# A nanobody against a halobacterial pyrrolo-quinoline quinone protein

The target was a Halobacteria protein annotated as pyrrolo-quinoline quinone, or possibly one domain of it: MLTISGETHTLRHSIGDVLETEEIILVKLNPESGEYDSRNVLGFDPTGTKVWESEVPEKDTRHTFSGIALRDGEIIGRSWNNHWYAIDPETGALDDRGFAGK

The starting binder was a 123-residue nanobody: DVQLVESGGGLVQAGGSLRLSCAASGFTVSKADMYWGRQAPGKGREWVSGITKRGRVTYYASSVKGRFTISRDNAKNTLYLQMNNLKPEDTALYYCATNDLSDDIRFSGIAYWGQGTQVTVSS

Co-folded model of the target and the binder:
Amino acid sequence: MLTISGETHTLRHSIGDVLETEEIILVKLNPESGEYDSRNVLGFDPTGTKVWESEVPEKDTRHTFSGIALRDGEIIGRSWNNHWYAIDPETGALDDRGFAGK
Amino acid sequence: DVQLVESGGGLVQAGGSLRLSCAASGFTVSKADMYWGRQAPGKGREWVSGITKRGRVTYYASSVKGRFTISRDNAKNTLYLQMNNLKPEDTALYYCATNDLSDDIRFSGIAYWGQGTQVTVSS
Repeated sequence: MLTISGETHTLRHSIGDVLETEEIILVKLNPESGEYDSRNVLGFDPTGTKVWESEVPEKDTRHTFSGIALRDGEIIGRSWNNHWYAIDPETGALDDRGFAGK
Repeated sequence: DVQLVESGGGLVQAGGSLRLSCAASGFTVSKADMYWGRQAPGKGREWVSGITKRGRVTYYASSVKGRFTISRDNAKNTLYLQMNNLKPEDTALYYCATNDLSDDIRFSGIAYWGQGTQVTVSS
């Protein structure tokens, strides 16, 4: 169960992480073992309204985010495909930032 | 040094209530997301609840939904867990936790946690 500014939400998977900024609240979902969810980062505005789900990369439709972070004012996600993506807080659009290394 | 000290545990009958407290120091508490976790005897650690630094977002494991309420009082550097309608399966060591406090919020995981307070629910 997730509550944002008094609004309660039922989610399709367990919550893996929550990242809050002044303008957006991100919720990363953890699919069950053996499943994937290629849109597993949800964006909520500060009033508790879901405004987007993360974009599906054109060339990797089965990816799932394993983590999210705020780095230098930018929201980044790491995928199971070992790429980093910038996540647009207004739209959930992804910008592939390349291979994550480790 | 980050310090997290839990209190408020004890023995309670099923259906009863307890309020746990976590006194936090050694960091800017108002800038940290805070969490409660628990570990039952012979089992792994289980995440229970979280609250963001601004307090706008609270979230709960399905096992405690509707029974537990997380809150924070930043003026007192204290995190709370109100536990209602307690069940024998809630018996565990309860600990509070916070994430890495660096500029680069690391991907998932908890960096600091307290030693815990025991909650025992008799049937």

Numbering runs sequentially along each chain and follows no antibody scheme. All structures and binding effects here were computed, and none should be taken as an experimental result.

The site consisted mostly of strands, with an acidic patch at target E20 and E22. Binder R56, T58 and Y60 paired backbone to backbone with target S5, T3 and M1, while binder V57 and Y59 covered hydrophobic side chains alongside. From CDR2, T52, R54 and R56 converged on target E20. From CDR3, F107 lay against a separate patch around target I68, A69 and W84.

Each step mutated the best design so far, which I call the template.

## CDR2 and the acidic patch

Step 1 combined V57->W, R106->L and F107->G, and predicted binding was far looser than the template's. Binder V57 had rested on target I4 and I25, F107 had covered its patch, and R106 had only grazed target I68. The variant could not be placed reliably. Crowding by tryptophan or loss of the phenyl ring could each be responsible.

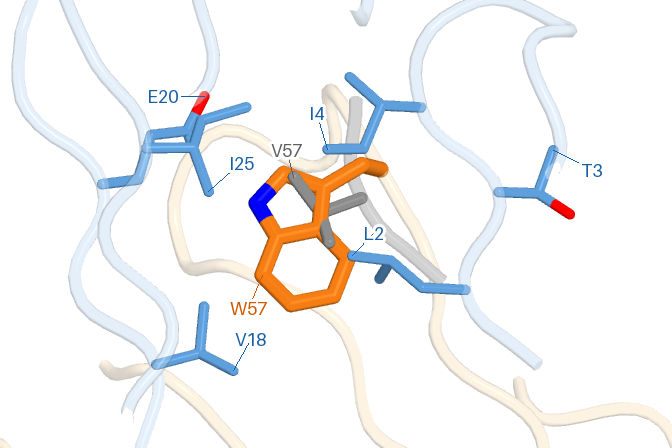
Binder V57->W near target I4, V18 and I25, with the old side chain gray, the new one orange and target residues blue. These views use one predicted model apiece and draw its polar contacts as dashes; a bond that most other predictions lack is treated as absent in the text.

In step 2, the T52->N variant was predicted to be a far worse binder than the template. Binder T52 had packed against target E20 and hydrogen-bonded to it, and with asparagine no convincing pose emerged. Since asparagine can also donate hydrogen bonds, I infer that threonine's compact, branched shape mattered.

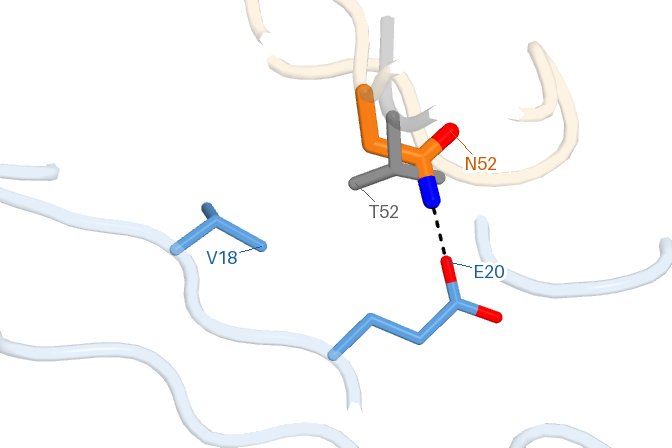
Binder T52->N beside target V18 and E20.

The R56->L mutation in step 3 spared predicted affinity. Leucine kept the backbone pairing with target S5 but gave up arginine's salt bridge and packing with target E20, and its hydrogen bond to the target T21 backbone. Binder I105 gained a backbone bond to target L70. That gain, or the charge remaining on binder R54, may have compensated.

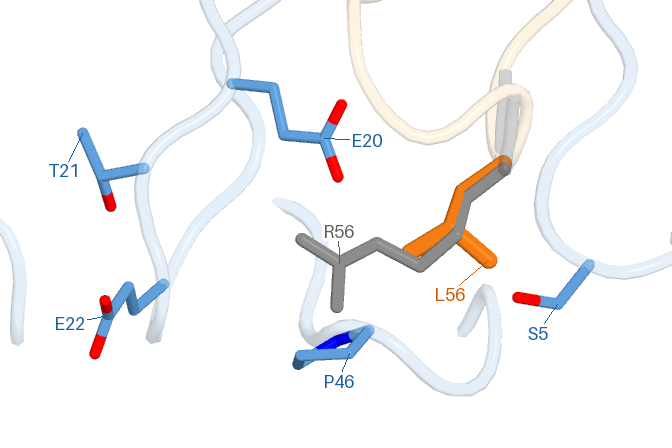
Binder R56->L with target S5, E20, T21 and E22.

With K53->R, R56->T and A111->L in step 4, modelled binding was on par with the template. Binder T56 retained the pairing with target S5 and replaced the salt bridge to target E20 with a hydrogen bond. Binder R53 bonded to that glutamate's backbone, where lysine had made only glancing contact. Binder position 111 had no stable contact before or after.

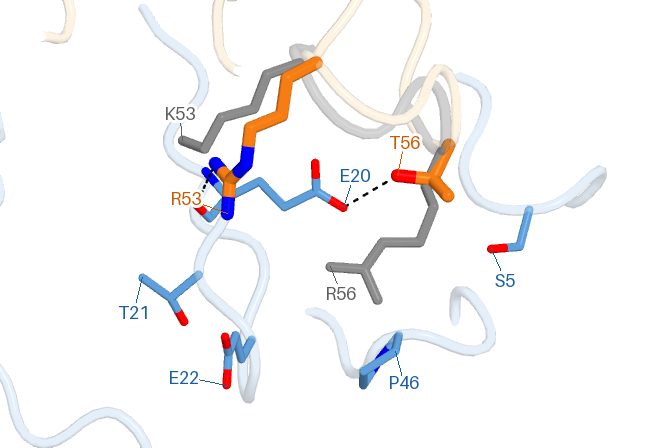
Binder R56->T and K53->R near target S5, E20, T21 and E22.

## The CDR3 patch and the tip of CDR2

In step 5, the variant carrying T52->R, D104->N and F107->W was predicted to be a much worse binder. It had no dependable pose to compare with the old contacts of binder T52 on target E20, binder F107 on its patch and, faintly, binder D104 on target L70. Step 2 makes the loss of threonine a suspect, even with a replacement opposite in charge to the glutamate, but the mutations were not separated.

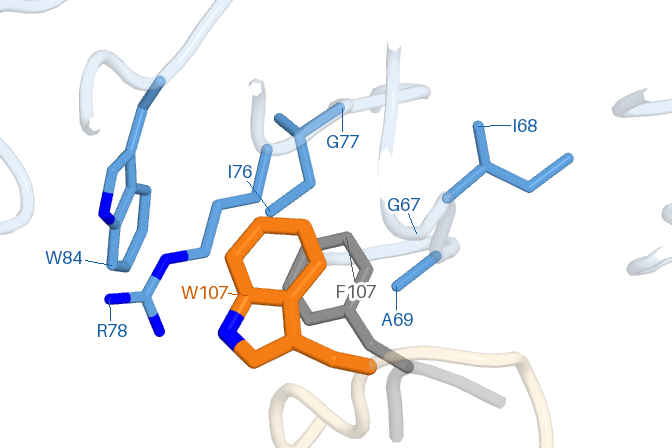
Binder F107->W with target I68, A69, I76, R78 and W84.

The R106->K mutation in step 6 left computed affinity about the same. Arginine had brushed target I68, whereas lysine hydrogen-bonded to the backbone of target V18. The charge was conserved, and the new bond brought no evident advantage.

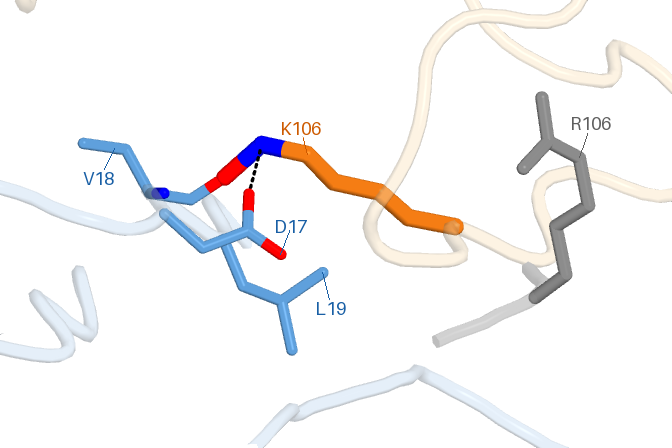
Binder R106->K near target D17, V18 and L19, with the old binder laid onto the new pose.

After K53->W in step 7, predicted binding was level with the template's. Either side chain only skimmed target E20. Binder R54 moved its salt bridge from target E20 to E22, and binder R56 lost its packing on target E20 and its bond to target T21, apparently at little net cost.

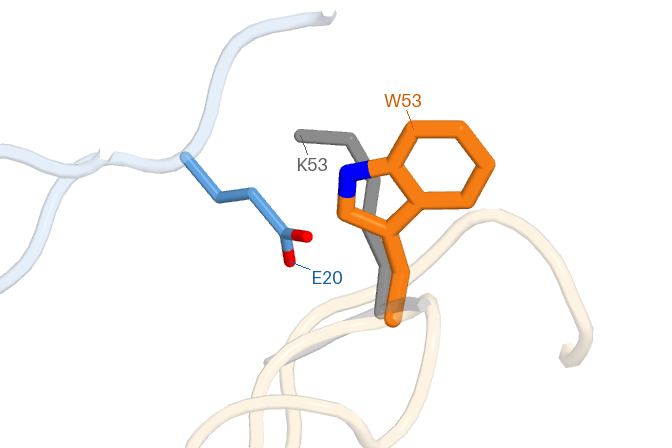
Binder K53->W beside target E20.

In step 8, the R54->N, V57->Q and D104->W variant was modelled as a far worse binder, and its placement was uncertain. The mutations removed an arginine that had paired with target E20, put a polar amide where valine had met target I4 and I25, and added bulk near target L70. Any of these could have hurt. The starting design remained the template.

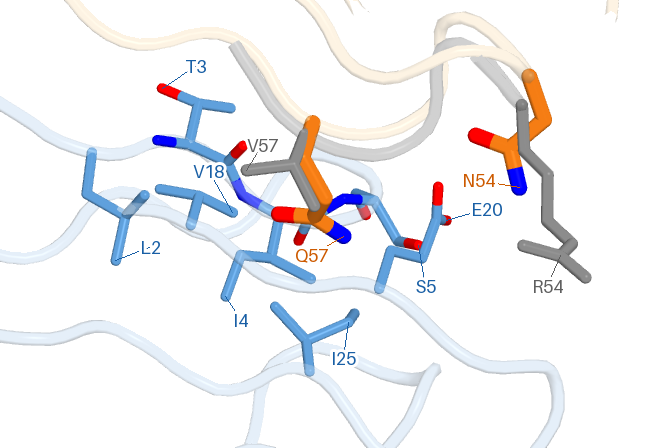
Binder V57->Q and R54->N near target I4, V18, E20 and I25, with the variant laid onto the earlier design's pose.

Together, K53->W, R54->L and F107->Y in step 9 boosted predicted affinity, and all three entered the template. Binder L54 lost the salt bridge but still packed on target E20 and E22. The backbones of binder W53 and L54 now hydrogen-bonded to target E20, and W53 also bonded to that residue's backbone. Binder T52 gained packing on target V18, and binder R56 reached the backbone of target E22.

Meanwhile, binder Y107 kept only a light touch on target A69 in place of phenylalanine's broad contact. A closer fit of CDR2 around the glutamate is a plausible explanation, though no single mutation can take the credit, and K53->W alone had been neutral.

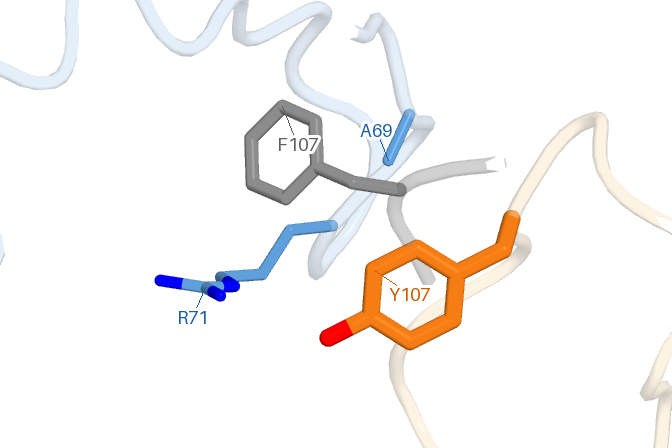
Binder F107->Y near target A69 and R71, with the old binder laid onto the new pose.

## The side chains around target E20

With L54->N in step 10, predicted binding was looser than that of the new template. Asparagine hydrogen-bonded to target E20 but lacked leucine's packing on target E20 and E22. Binder W53 lost its backbone bond to target E20, and binder T52 its packing on target V18. Leucine and arginine both offer a nonpolar stretch to lay against glutamate, which a short amide probably could not replace.

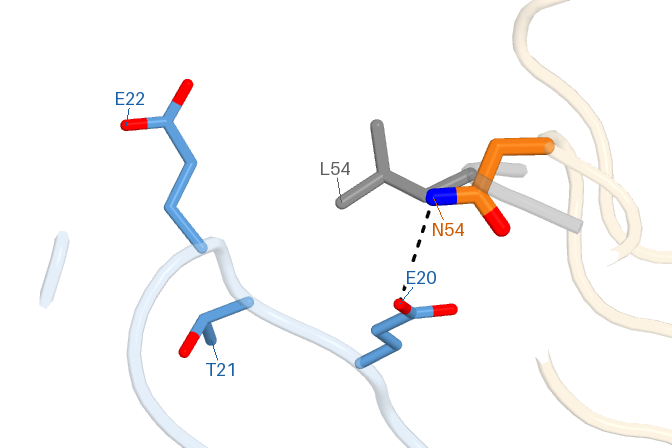
Binder L54->N with target E20, T21 and E22.

In step 11, the R56->S variant was a worse binder in the model. Serine kept the pairing with target S5 and hydrogen-bonded to target E20, but the salt bridge and the bonds to the target T21 and E22 backbone disappeared. Binder T52 and W53 suffered the same losses as in step 10. Arginine had been dispensable in steps 3 and 4, so it may have become important once binder R54 was gone.

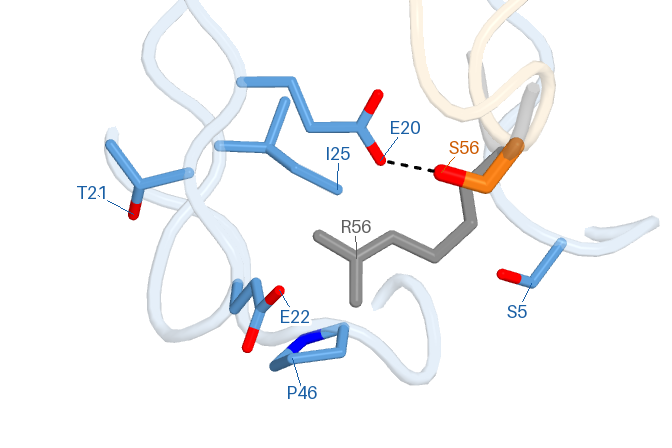
Binder R56->S with target S5, E20, T21 and E22.

## CDR3 along the target's strands

The I110->P mutation in step 12 raised predicted affinity and was carried forward. Neither residue made lasting contact with the target. Nearby, binder S108 traded a hydrogen bond to target D17 for one to the target V18 backbone. Binder R56 gained packing on target E22, while binder W53 lost its backbone bond to target E20. Proline restricts the backbone, so I suspect it helped by shaping the loop.

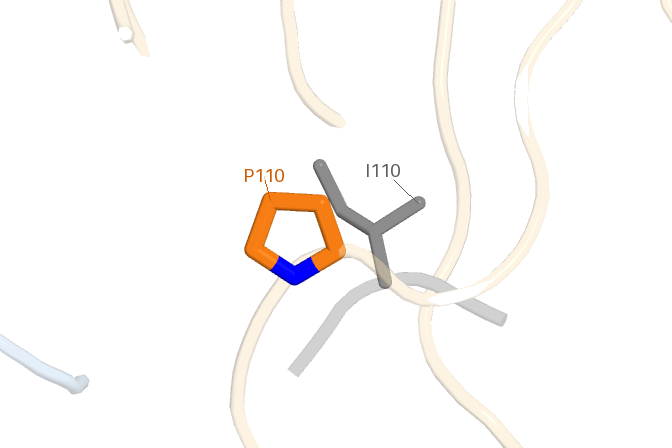
Binder I110->P, with no target residue close enough to be drawn.

After the reversion Y107->F in step 13, computed binding was on par with the template. Both rings merely grazed target A69, so removing the hydroxyl did not restore the original broad contact. The hydroxyl seemed to matter little in this setting, and tyrosine stayed.

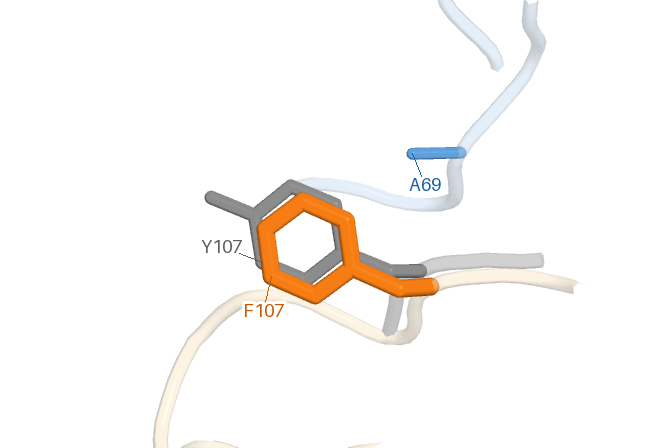
Binder Y107->F beside target A69.

In step 14, the R106->G variant was predicted to bind worse than the template. By then binder R106 lay against target L19 and L70 and paired with the L70 backbone. Glycine held none of these contacts, and binder D104 lost its backbone bond to target D72. Lysine had been tolerated earlier, which suggests that a long side chain sufficed where flexible glycine let the segment loosen.

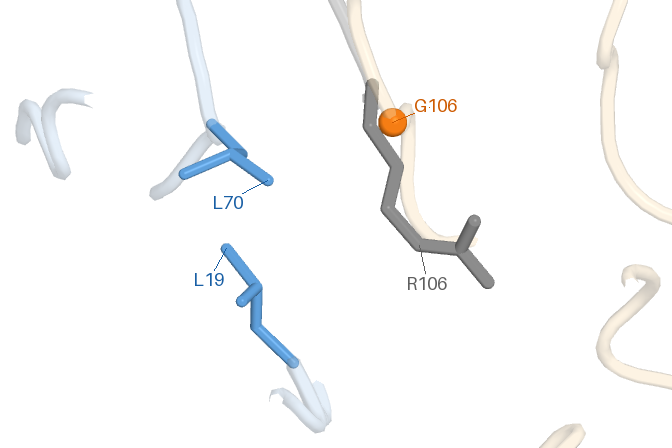
Binder R106->G with target L19 and L70.

The G109->T mutation in step 15 improved modelled affinity and joined the template. Threonine, like glycine, scarcely met target D17. Binder Y107 settled onto target A69, and binder S108 stopped packing on target D17. Binder D104 lost both its backbone bond to target D72 and its unfavorable closeness to that like charge. Threonine may have stiffened the loop, but these mixed changes do not clearly explain the gain.

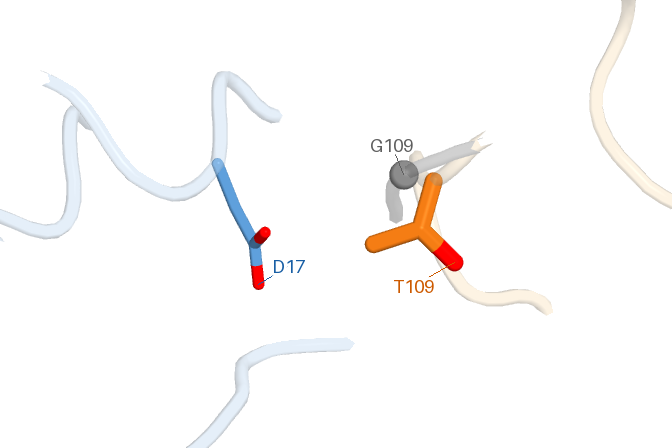
Binder G109->T beside target D17.

With D104->A in step 16, expected binding matched the template's. Both residues were only marginally in touch with target L70, R71 and D72, so there was probably little to gain or lose. Aspartate was retained.

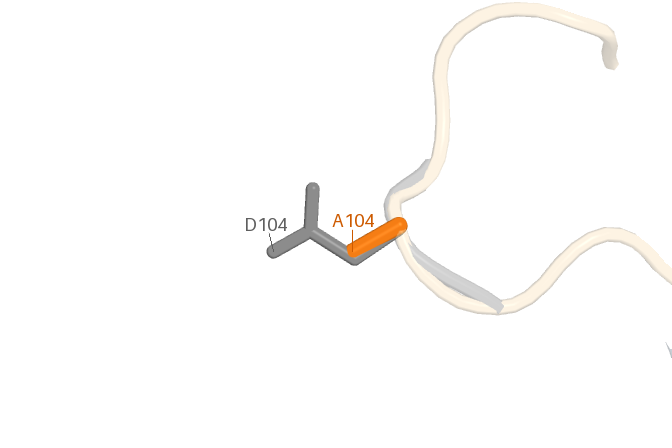
Binder D104->A, with no target residue near enough to be drawn.

## The CDR2 strand and the CDR3 contacts

In step 17, the R56->K, Y59->A and I105->T variant was predicted to be a far worse binder. Lysine kept the charge and the pairing with target S5, yet formed neither the salt bridge to target E20 nor the bonds to target T21 and E22. Alanine gave up tyrosine's packing on target L2, I15 and V18, and threonine lost isoleucine's packing on target R71. Binder T52 and S108 also let go of target V18. Uncovering the hydrophobic surface was probably costly, although its share could not be isolated.

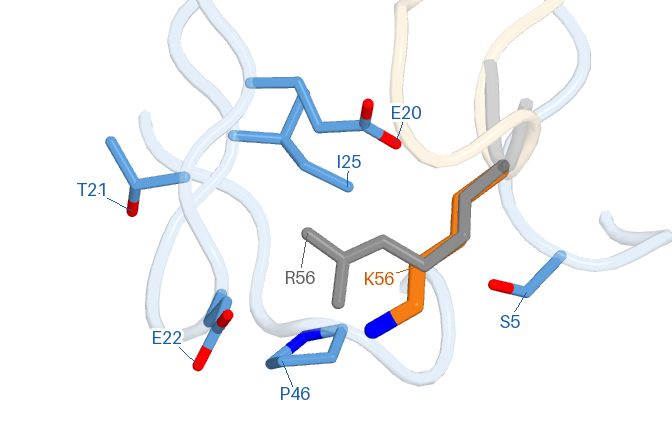
Binder R56->K with target S5, E20, T21, E22 and I25.

The R56->N, V57->A and S108->T mutations in step 18 compromised predicted affinity. Asparagine hydrogen-bonded to target E20 without arginine's charge or reach. Alanine kept contact with target I25 but lost target I4 and V18. Binder T108 exchanged serine's bond to the target V18 backbone for bonds and packing with target D17 and I68. Those new contacts apparently did not offset the losses.

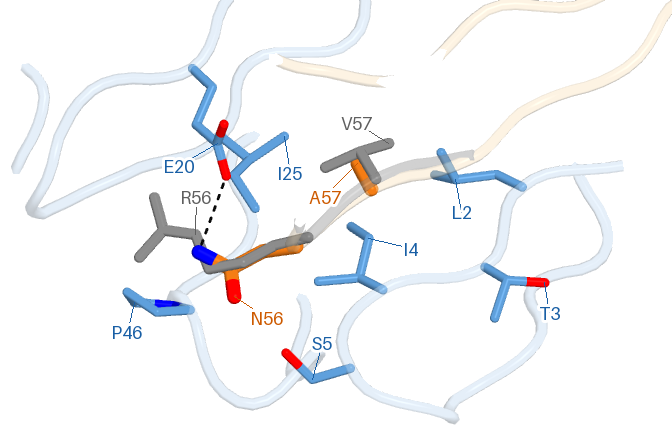
Binder R56->N and V57->A near target I4, S5, E20 and I25.

## The whole interface

The best design came from step 15, carried K53->W, R54->L, F107->Y, G109->T and I110->P, and was predicted to bind far better than the start, with a confidently modelled interface.

Its sequence was: DVQLVESGGGLVQAGGSLRLSCAASGFTVSKADMYWGRQAPGKGREWVSGITWLGRVTYYASSVKGRFTISRDNAKNTLYLQMNNLKPEDTALYYCATNDLSDDIRYSTPAYWGQGTQVTVSS

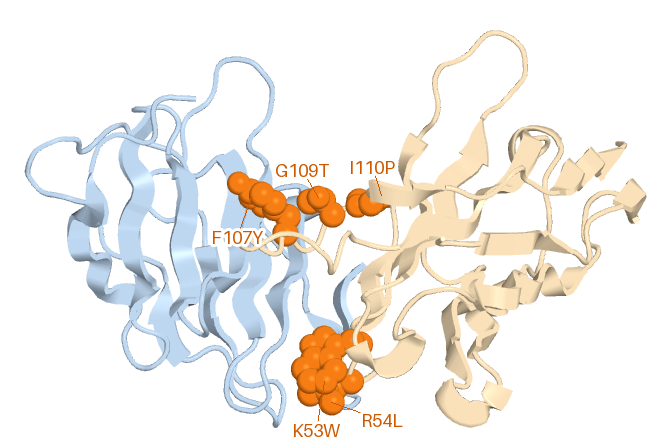
The final complex, with the target pale blue, the binder pale orange and the side chains that differ from the start as orange spheres.

The predictions favored a binder whose positions 56, 58 and 60 paired with the target's N-terminal backbone, with valine at 57 and tyrosine at 59 covering target L2, I4, I15, V18 and I25. Variants that enlarged, shrank or made polar binder V57, or truncated Y59, all fared worse, though each carried other mutations.

Around target E20, they favored threonine at binder 52, a side chain able to pack, such as leucine, at 54, and arginine at 56, particularly when 54 was uncharged. Binder position 53 was permissive. The changes to avoid were replacing binder T52 and, once L54 was present, putting short polar residues at 54 or 56, even though these still hydrogen-bonded to the glutamate.

In CDR3, the predictions favored a long side chain over glycine at 106, where the backbone paired with target L70, and accepted either phenylalanine or tyrosine at 107. They also favored threonine at 109 and proline at 110, which hardly touched the target and probably helped by positioning their neighbors.